Biochemist: The target is a Retrotransposon Copia-like N-terminal domain-containing protein from Linum trigynum: MATIPSSNSSSTTSTSGALSAMSTVTNPYYINPNESLVFPIKLTGTTNYNLWSIIVRVALKSKNKLGFINGSISAPNPSAEGYEVWEQSNTAVYFMILGPLDPSLVDSVSSRDNPRLLWEDLRQHFGQTDNV

The starting design is a 64-residue minibinder: FIFFSSEDDVSSVLKKLKSELKEKKDSDPDGFARYLFDAISYAVRNGGLTNEDIEILQEILDLL

Modelled complex:
């Protein structure tokens, strides 16, 4: 419970973190907080969108998080078990997509913290225009 | 897992990875996807990927 929860929660040393670690293999919302990926390119425009999108999808698949951008994983009820783990994963996926963007693009596409909508916006702006 | 070297043709390595996916994915699926990410990163930094390579990568993604 990082620095912010001090206003919301009475406990930042709760066992919920340990329980999340115990269920990492079976929890589709889990993301390993200690693992990061270094992307070999940044999205700069239409020219490299296809390669960029493949690399990001491989990265998300390697963390079992591809469902956050294709809609197969949806937000659970905020009161449901697993909501906090989902929220952590949802935020991590969002920043995994933002990280390999050229800085000049971030302001134009980062109007939401929803990774599926961010992904769709990027596809719309930079994807192939052969939809004729 | 197949290791890239400067002497290997990228498309040949990707085809081998695709053919091995069914056997190795089930034994260590997270390791395969991470290895694939590292292999792509290496290829991009050391020569780039052709359109053929990108097509093979999309086929691999469909199998994952």
């Amino acid at each position: 419970m990082a620095t912010i929860p001090s206003s919301n929660s009475s406990s930042t040393t709760s066992t919920s973190g340990a329980l999340s670690a115990m269920s990492t293999v079976t929890n589709p919302y889990y993301i390993n907080p200690n693992e990061s990926l270094v992307f070999p390119i940044k999205l700069t425009g239409t020219t490299n969108y296809n390669l960029w999108s493949i690399i990001v999808r491989v990265a998300l698949k390697s963390k079992n998080k591809l469902g956050f951008i294709n809609g197969s994983i949806s937000a659970p009820n905020p009161s449901a078990e697993g909501y906090e783990v989902w929220e952590q994963s949802n935020t991590a996926v969002y920043f995994m997509i933002l990280g390999p963007l050229d800085p000049s693009l971030v302001d134009s596409v980062s109007s939401r913290d929803n990774p599926r909508l961010l992904w769709e916006d990027l596809r719309q702006h930079f994807g192939q225009t052969d939809n004729v | 897992f197949i290791f890239f070297s400067s002497e290997d043709d990228v498309s040949s390595v990707l085809k081998k990875l695709k053919s091995e996916l069914k056997e190795k994915k089930d034994s260590d699926p997270d390791g395969f996807a991470r290895y694939l990410f590292d292999a792509i990163s290496y290829a991009v930094r050391n020569g780039g990927l052709t359109n053929e390579d990108i097509e093979i990568l999309q086929e691999i993604l469909d199998l994952l």

Where do they meet?

Structural biologist: The target offers a greasy helical patch of L51, I54, I55, V58 and A59, bordered by polar N50, R57 and K61 through N64, and by a loop from S36 to I41. The binder's second and third helices lie against it. Every structure and binding effect here is a computed prediction, not a measurement.

Biochemist: Does replacing the binder's D with E at position 30 weaken or strengthen binding?

Structural biologist: It strengthens predicted binding greatly. In the second helix, D30 only grazes the target's S62, whereas E30, with the same charge and an extra methylene, rests against S62 and N64. The closer fit at S62 probably helps. The binder's L49 also picks up the target's L51. This mutant becomes the best design so far, and each replacement is made on, and compared with, whichever design holds that place.

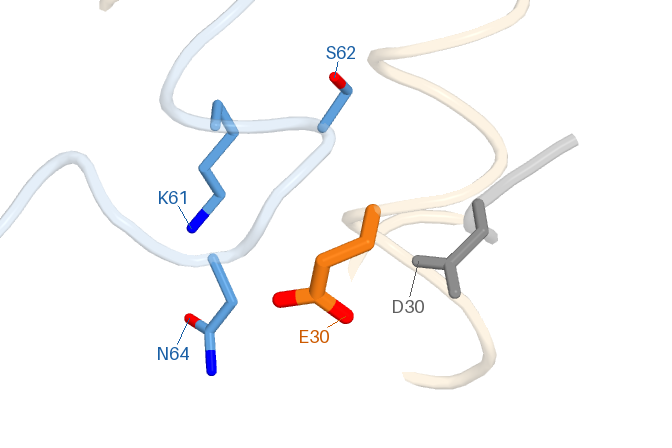
D to E at position 30 near the target's K61, S62 and N64, with the old side chain gray, the new one orange and target residues blue. Dashes in these pictures mark polar contacts in a single prediction; some don't hold up in repeat predictions, and the text doesn't count them.

Biochemist: Good or bad for binding: S to T at position 41?

Structural biologist: Neither, as modelled. Both small hydroxyl side chains sit against the target's P40, and the added methyl finds no new partner. S41 stays.

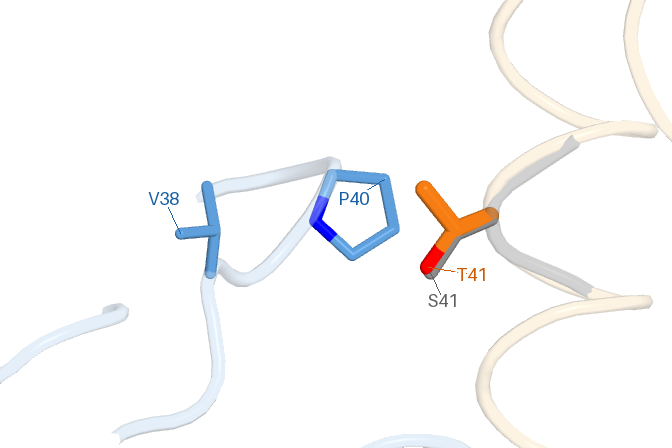
S to T at position 41, with the target's V38 and P40.

Biochemist: Does L to P at position 36 make the binder less effective?

Structural biologist: Yes, it is predicted to be far less effective, so L36 stays. Leucine covers the target's V58, while proline hardly reaches it and probably distorts the second helix. The binder shifts, gaining some hydrophobic contacts but pulling E30 off the target's S62 and N64.

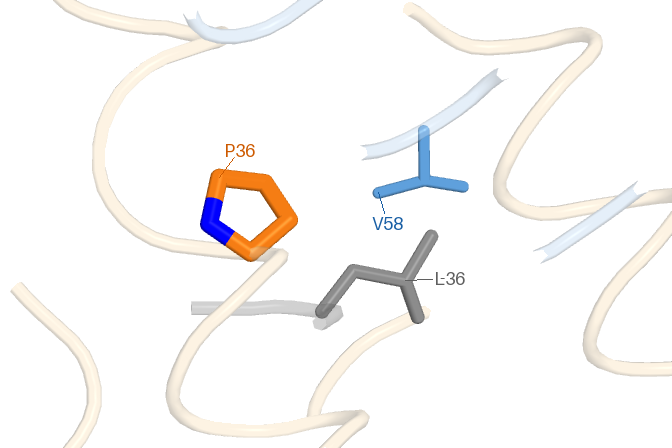
L to P at position 36, with the target's V58.

Biochemist: In what direction, if any, would L to M at position 61 move binding?

Structural biologist: Predicted binding stays put. In the third helix, methionine keeps leucine's contacts with the target's R57 and V58 but loses I54. Another flexible, greasy side chain seems adequate, though it isn't adopted.

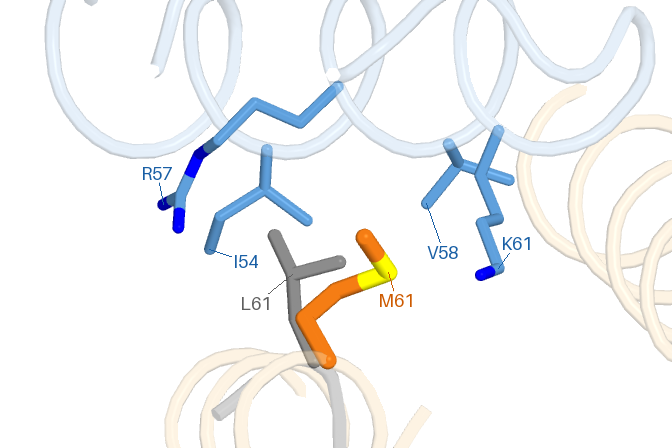
L to M at position 61, with the target's I54, R57, V58 and K61.

Biochemist: True or false: a mutant with K to S at position 15, D to G at 26 and R to A at 34 binds less tightly.

Structural biologist: False; computed binding is roughly equal. Positions 15 and 26, in the first helix, have no stable hold on the target before or after. R34 leans on the target's L37, while alanine merely brushes S62, so that L37 contact looks dispensable. None of these is kept.

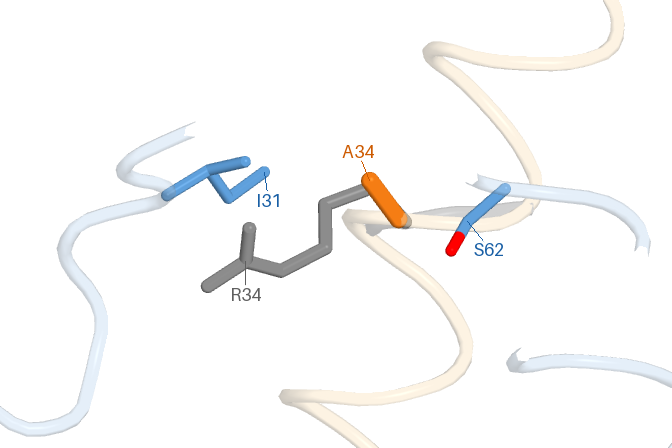
R to A at position 34, with the target's I31 and S62 and the old binder laid onto the new pose.

Biochemist: What's the binding outcome of P to A at position 29?

Structural biologist: No meaningful shift is predicted. Either residue only skims the target's K61, so the proline ring seems to matter little. P29 remains.

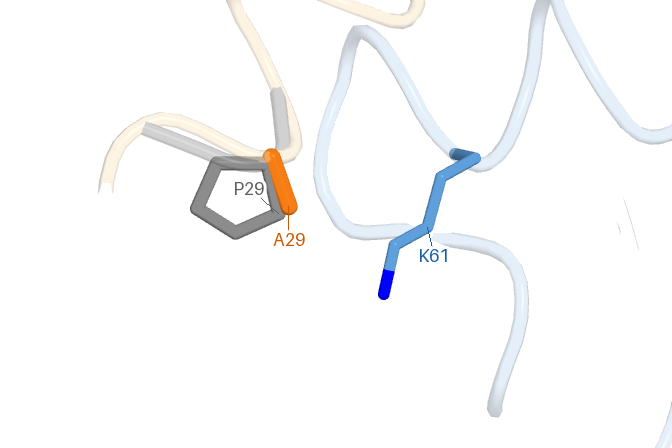
P to A at position 29, with the target's K61.

Biochemist: Take E to N at position 30, A to Q at 33 and L to Y at 49. Weaker or stronger?

Structural biologist: Much weaker in the prediction, and the mutant is dropped. N30 loses the target's S62 and N64. A33 nestles against the target's K61 and S62, but the larger glutamine hydrogen-bonds to K63 instead. Y49, in a loop, still meets the target's L51. The binder moves, and its Q58 loses a hydrogen bond to the target's R57. Crowding at 33 is plausible, but no replacement is isolated.

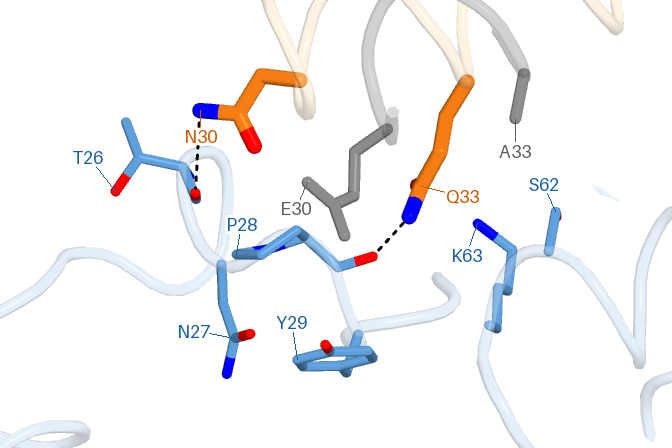
A to Q at position 33 and E to N at 30, with the target's Y29, S62 and K63 and the old binder laid onto the new pose.

Biochemist: Good or bad: E to R at position 30, L to D at 36 and Q to K at 58?

Structural biologist: Very bad for modelled binding, so none carries forward. R30 and D36 have no lasting target contact, giving up S62, N64 and V58. K58 still touches the target's I54 but loses the hydrogen bond to R57. Aspartate is a poor partner for valine, and lysine may repel arginine, though the blame can't be divided.

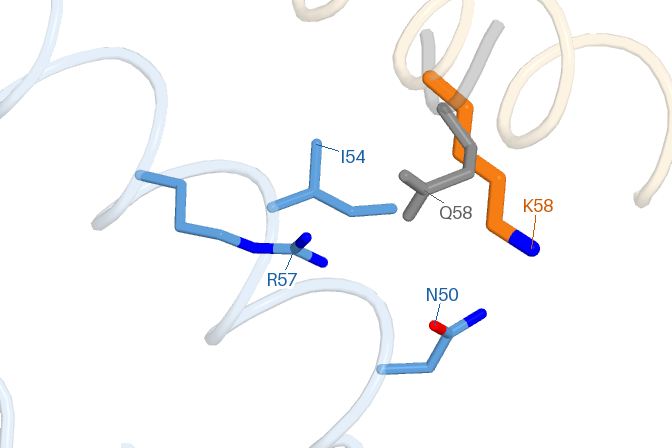
Q to K at position 58, with the target's N50, I54 and R57.

Biochemist: Is the binder less effective with P to N at position 29, E to D at 30 and L to I at 36?

Structural biologist: Yes, far less by prediction, and it is set aside. N29 stays peripheral, D30 only grazes the target's S62 and K63, and I36 scarcely reaches V58. The binder's A33 also leaves the target's K61 and S62. Restoring D30 undoes the earlier improvement, so isoleucine's different branching need not be the cause.

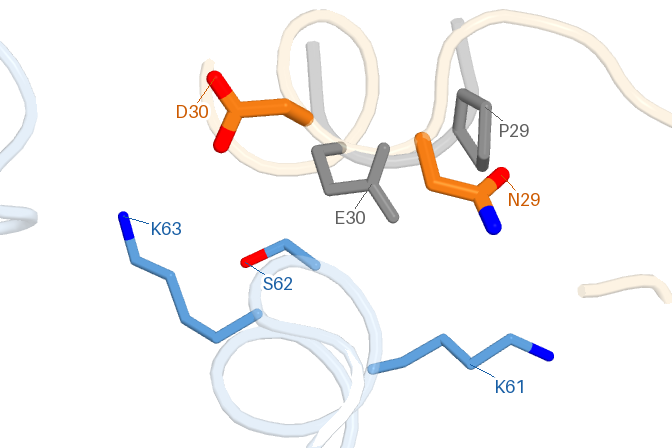
E to D at position 30 and P to N at 29, with the target's K61, S62 and K63 and the old binder laid onto the new pose.

Biochemist: Which way does binding move with L to Q at position 36, V to Y at 44 and L to A at 49?

Structural biologist: Sharply downward in the prediction, with no reliable placement of the binder. The original residues cover the target's V58, P40 and L51, respectively. Added polarity, added bulk or lost hydrophobic surface could each hurt, but there are no trustworthy new contacts to read. The originals stay.

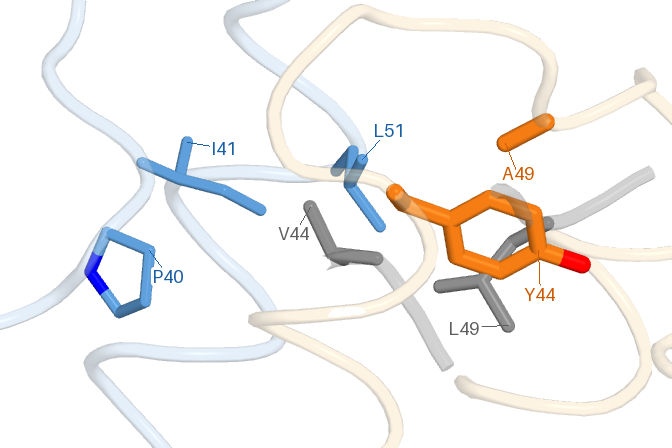
V to Y at position 44 and L to A at 49, with the target's P40, I41 and L51.

Biochemist: True or false: E to R at position 30, L to V at 36 and L to Y at 49 loosen binding.

Structural biologist: True, predicted binding falls a long way, and the mutant is discarded. R30 touches the target's N64 but not S62, and brings positive charge near K61 and K63. V36 and Y49 keep the target's V58 and L51, though the binder's I54 loses L51. With so much preserved, the contacts explain the drop only partly.

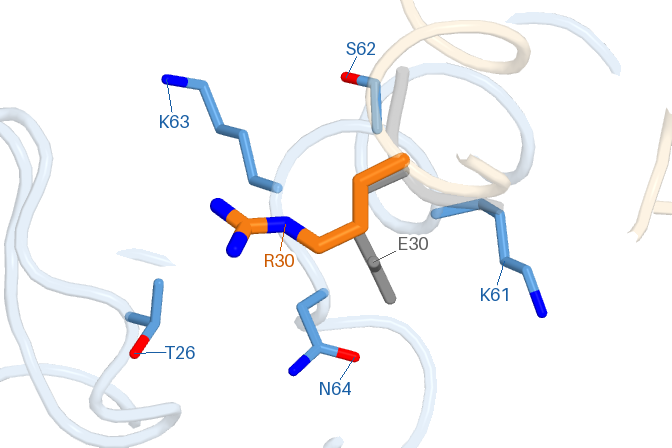
E to R at position 30, with the target's T26 and K61 through N64.

Biochemist: What's the outcome of A to K at position 33?

Structural biologist: A large reduction in computed binding, with no dependable pose. Alanine's methyl fits close against the target's K61 and S62. Lysine is probably too long for that space, and its charge may be unwelcome too. A33 stays.

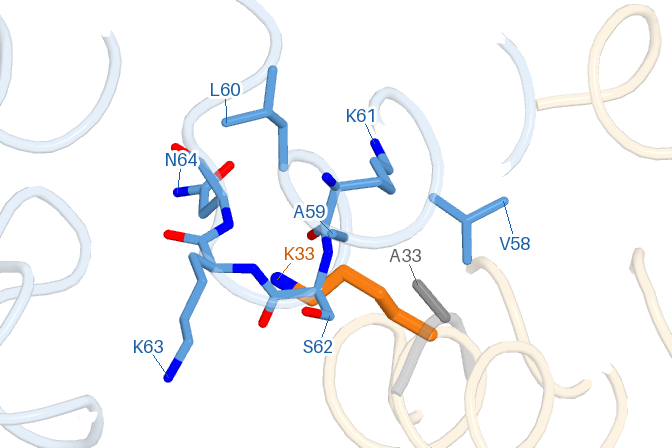
A to K at position 33, with the target's V58 through N64 and the mutant laid onto the earlier design's pose.

Biochemist: Does E to S at position 30 weaken or strengthen binding?

Structural biologist: Neither; the prediction is steady. Serine keeps the target's S62 but not N64, and the binder's L61 slips off the target's I54. This suggests that settling against S62 matters more than length or negative charge. E30 is retained.

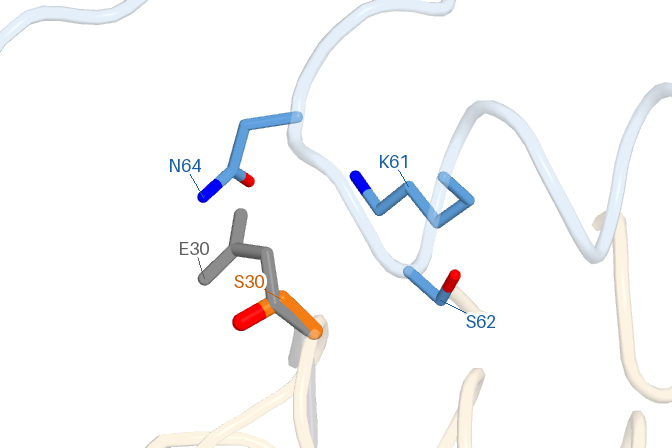
E to S at position 30, with the target's K61, S62 and N64.

Biochemist: Good or bad: E to D at position 7, S to T at 41 and L to I at 57?

Structural biologist: Good; predicted binding improves. Position 7, in a loop, has no consistent target contact either way, and T41 keeps the target's P40. In the third helix, L57 only brushes the target's I54, whereas I57 sits firmly against it, although the binder's L61 loses that contact. Since T41 alone is neutral, I57 is a plausible contributor, but it isn't isolated. All three carry forward into the new best design so far.

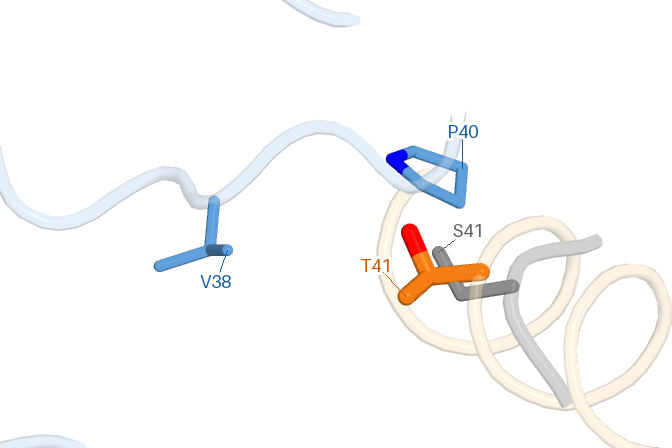
S to T at position 41, with the target's V38 and P40.

Biochemist: Does S to E at position 12 make the binder less effective?

Structural biologist: No, it is expected to be equally effective. Neither residue at this first-helix position engages the target, so the new charge has no evident partner. S12 stays.

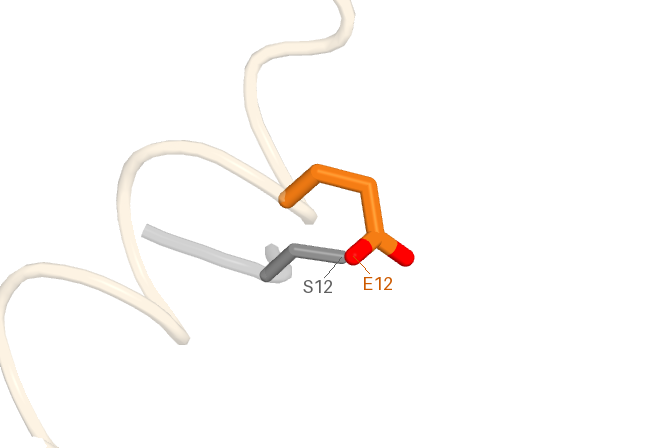
S to E at position 12, with no target residue close enough to draw.

Biochemist: Where does binding go with K to N at position 24, P to I at 29 and Q to E at 58?

Structural biologist: Downward, as modelled, so the mutant isn't kept. Position 24 stays off the target, and I29, like proline, skims its K61. E58 trades a hydrogen bond to the target's R57 for a salt bridge and touches its I54, while the binder's I54 loses the target's L51. That lost hydrophobic contact may outweigh the charge pair, but the cause is unresolved.

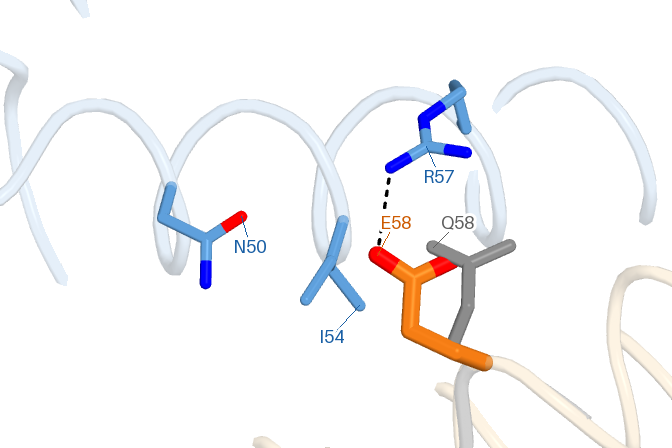
Q to E at position 58, with the target's N50, I54 and R57 and the old binder laid onto the new pose.

Biochemist: True or false: the mutant with L to E at position 64 binds less tightly.

Structural biologist: True, far less tightly in the prediction. The terminal L64 lies against the target's K61 and makes a backbone hydrogen bond to it. Glutamate keeps contact and forms a salt bridge, but that hydrogen bond disappears. An exposed charge pair probably can't replace the bond and leucine's greasy fit along the lysine chain. L64 stays.

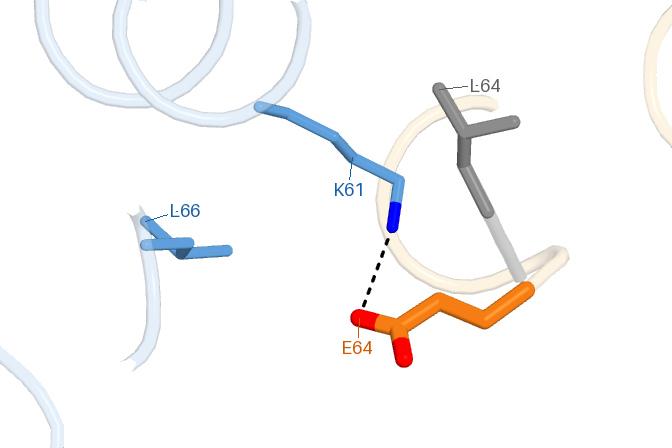
L to E at position 64, with the target's K61 and L66.

Biochemist: Which design comes out best overall?

Structural biologist: The one with D to E at position 30, E to D at 7, S to T at 41 and L to I at 57. Its interface is confidently modelled, and its predicted binding is far better than the start's: FIFFSSDDDVSSVLKKLKSELKEKKDSDPEGFARYLFDAITYAVRNGGLTNEDIEIIQEILDLL

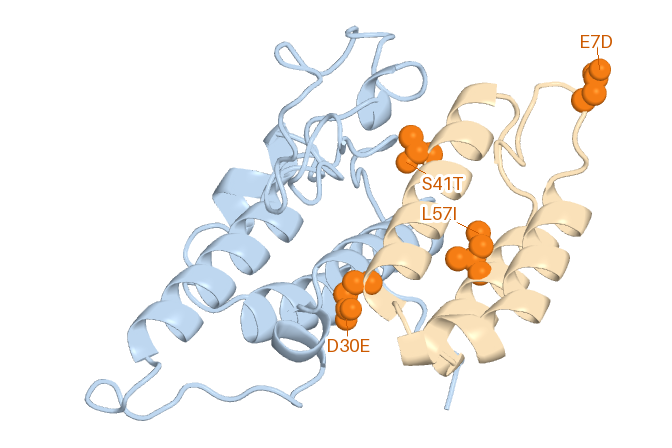
The final complex, with the target pale blue, the binder pale orange and side chains that differ from the start as orange spheres.

Biochemist: So what does this target want from a binder?

Structural biologist: The predictions favor a hydrophobic center, with the binder's L36, F37 and I40 covering the target's I55, V58 and neighboring loop, though F37 and I40 are never varied. Around it, the binder's V44 and a serine or threonine at 41 meet the target's P40, and isoleucines at 54 and 57 meet the target's L51 and I54. Leucine or methionine serves at binder position 61.

At the polar edge, they favor glutamate or serine at 30 against the target's S62, a small alanine at 33, glutamine at 58 for the target's R57, and leucine at 64 for its K61. They disfavor aspartate at 30, lysine at 33, proline at 36 and glutamate at 64. Every other replacement at 36 also fares badly, though only in combinations. Avoid adding a salt bridge at the expense of hydrophobic packing or a backbone hydrogen bond.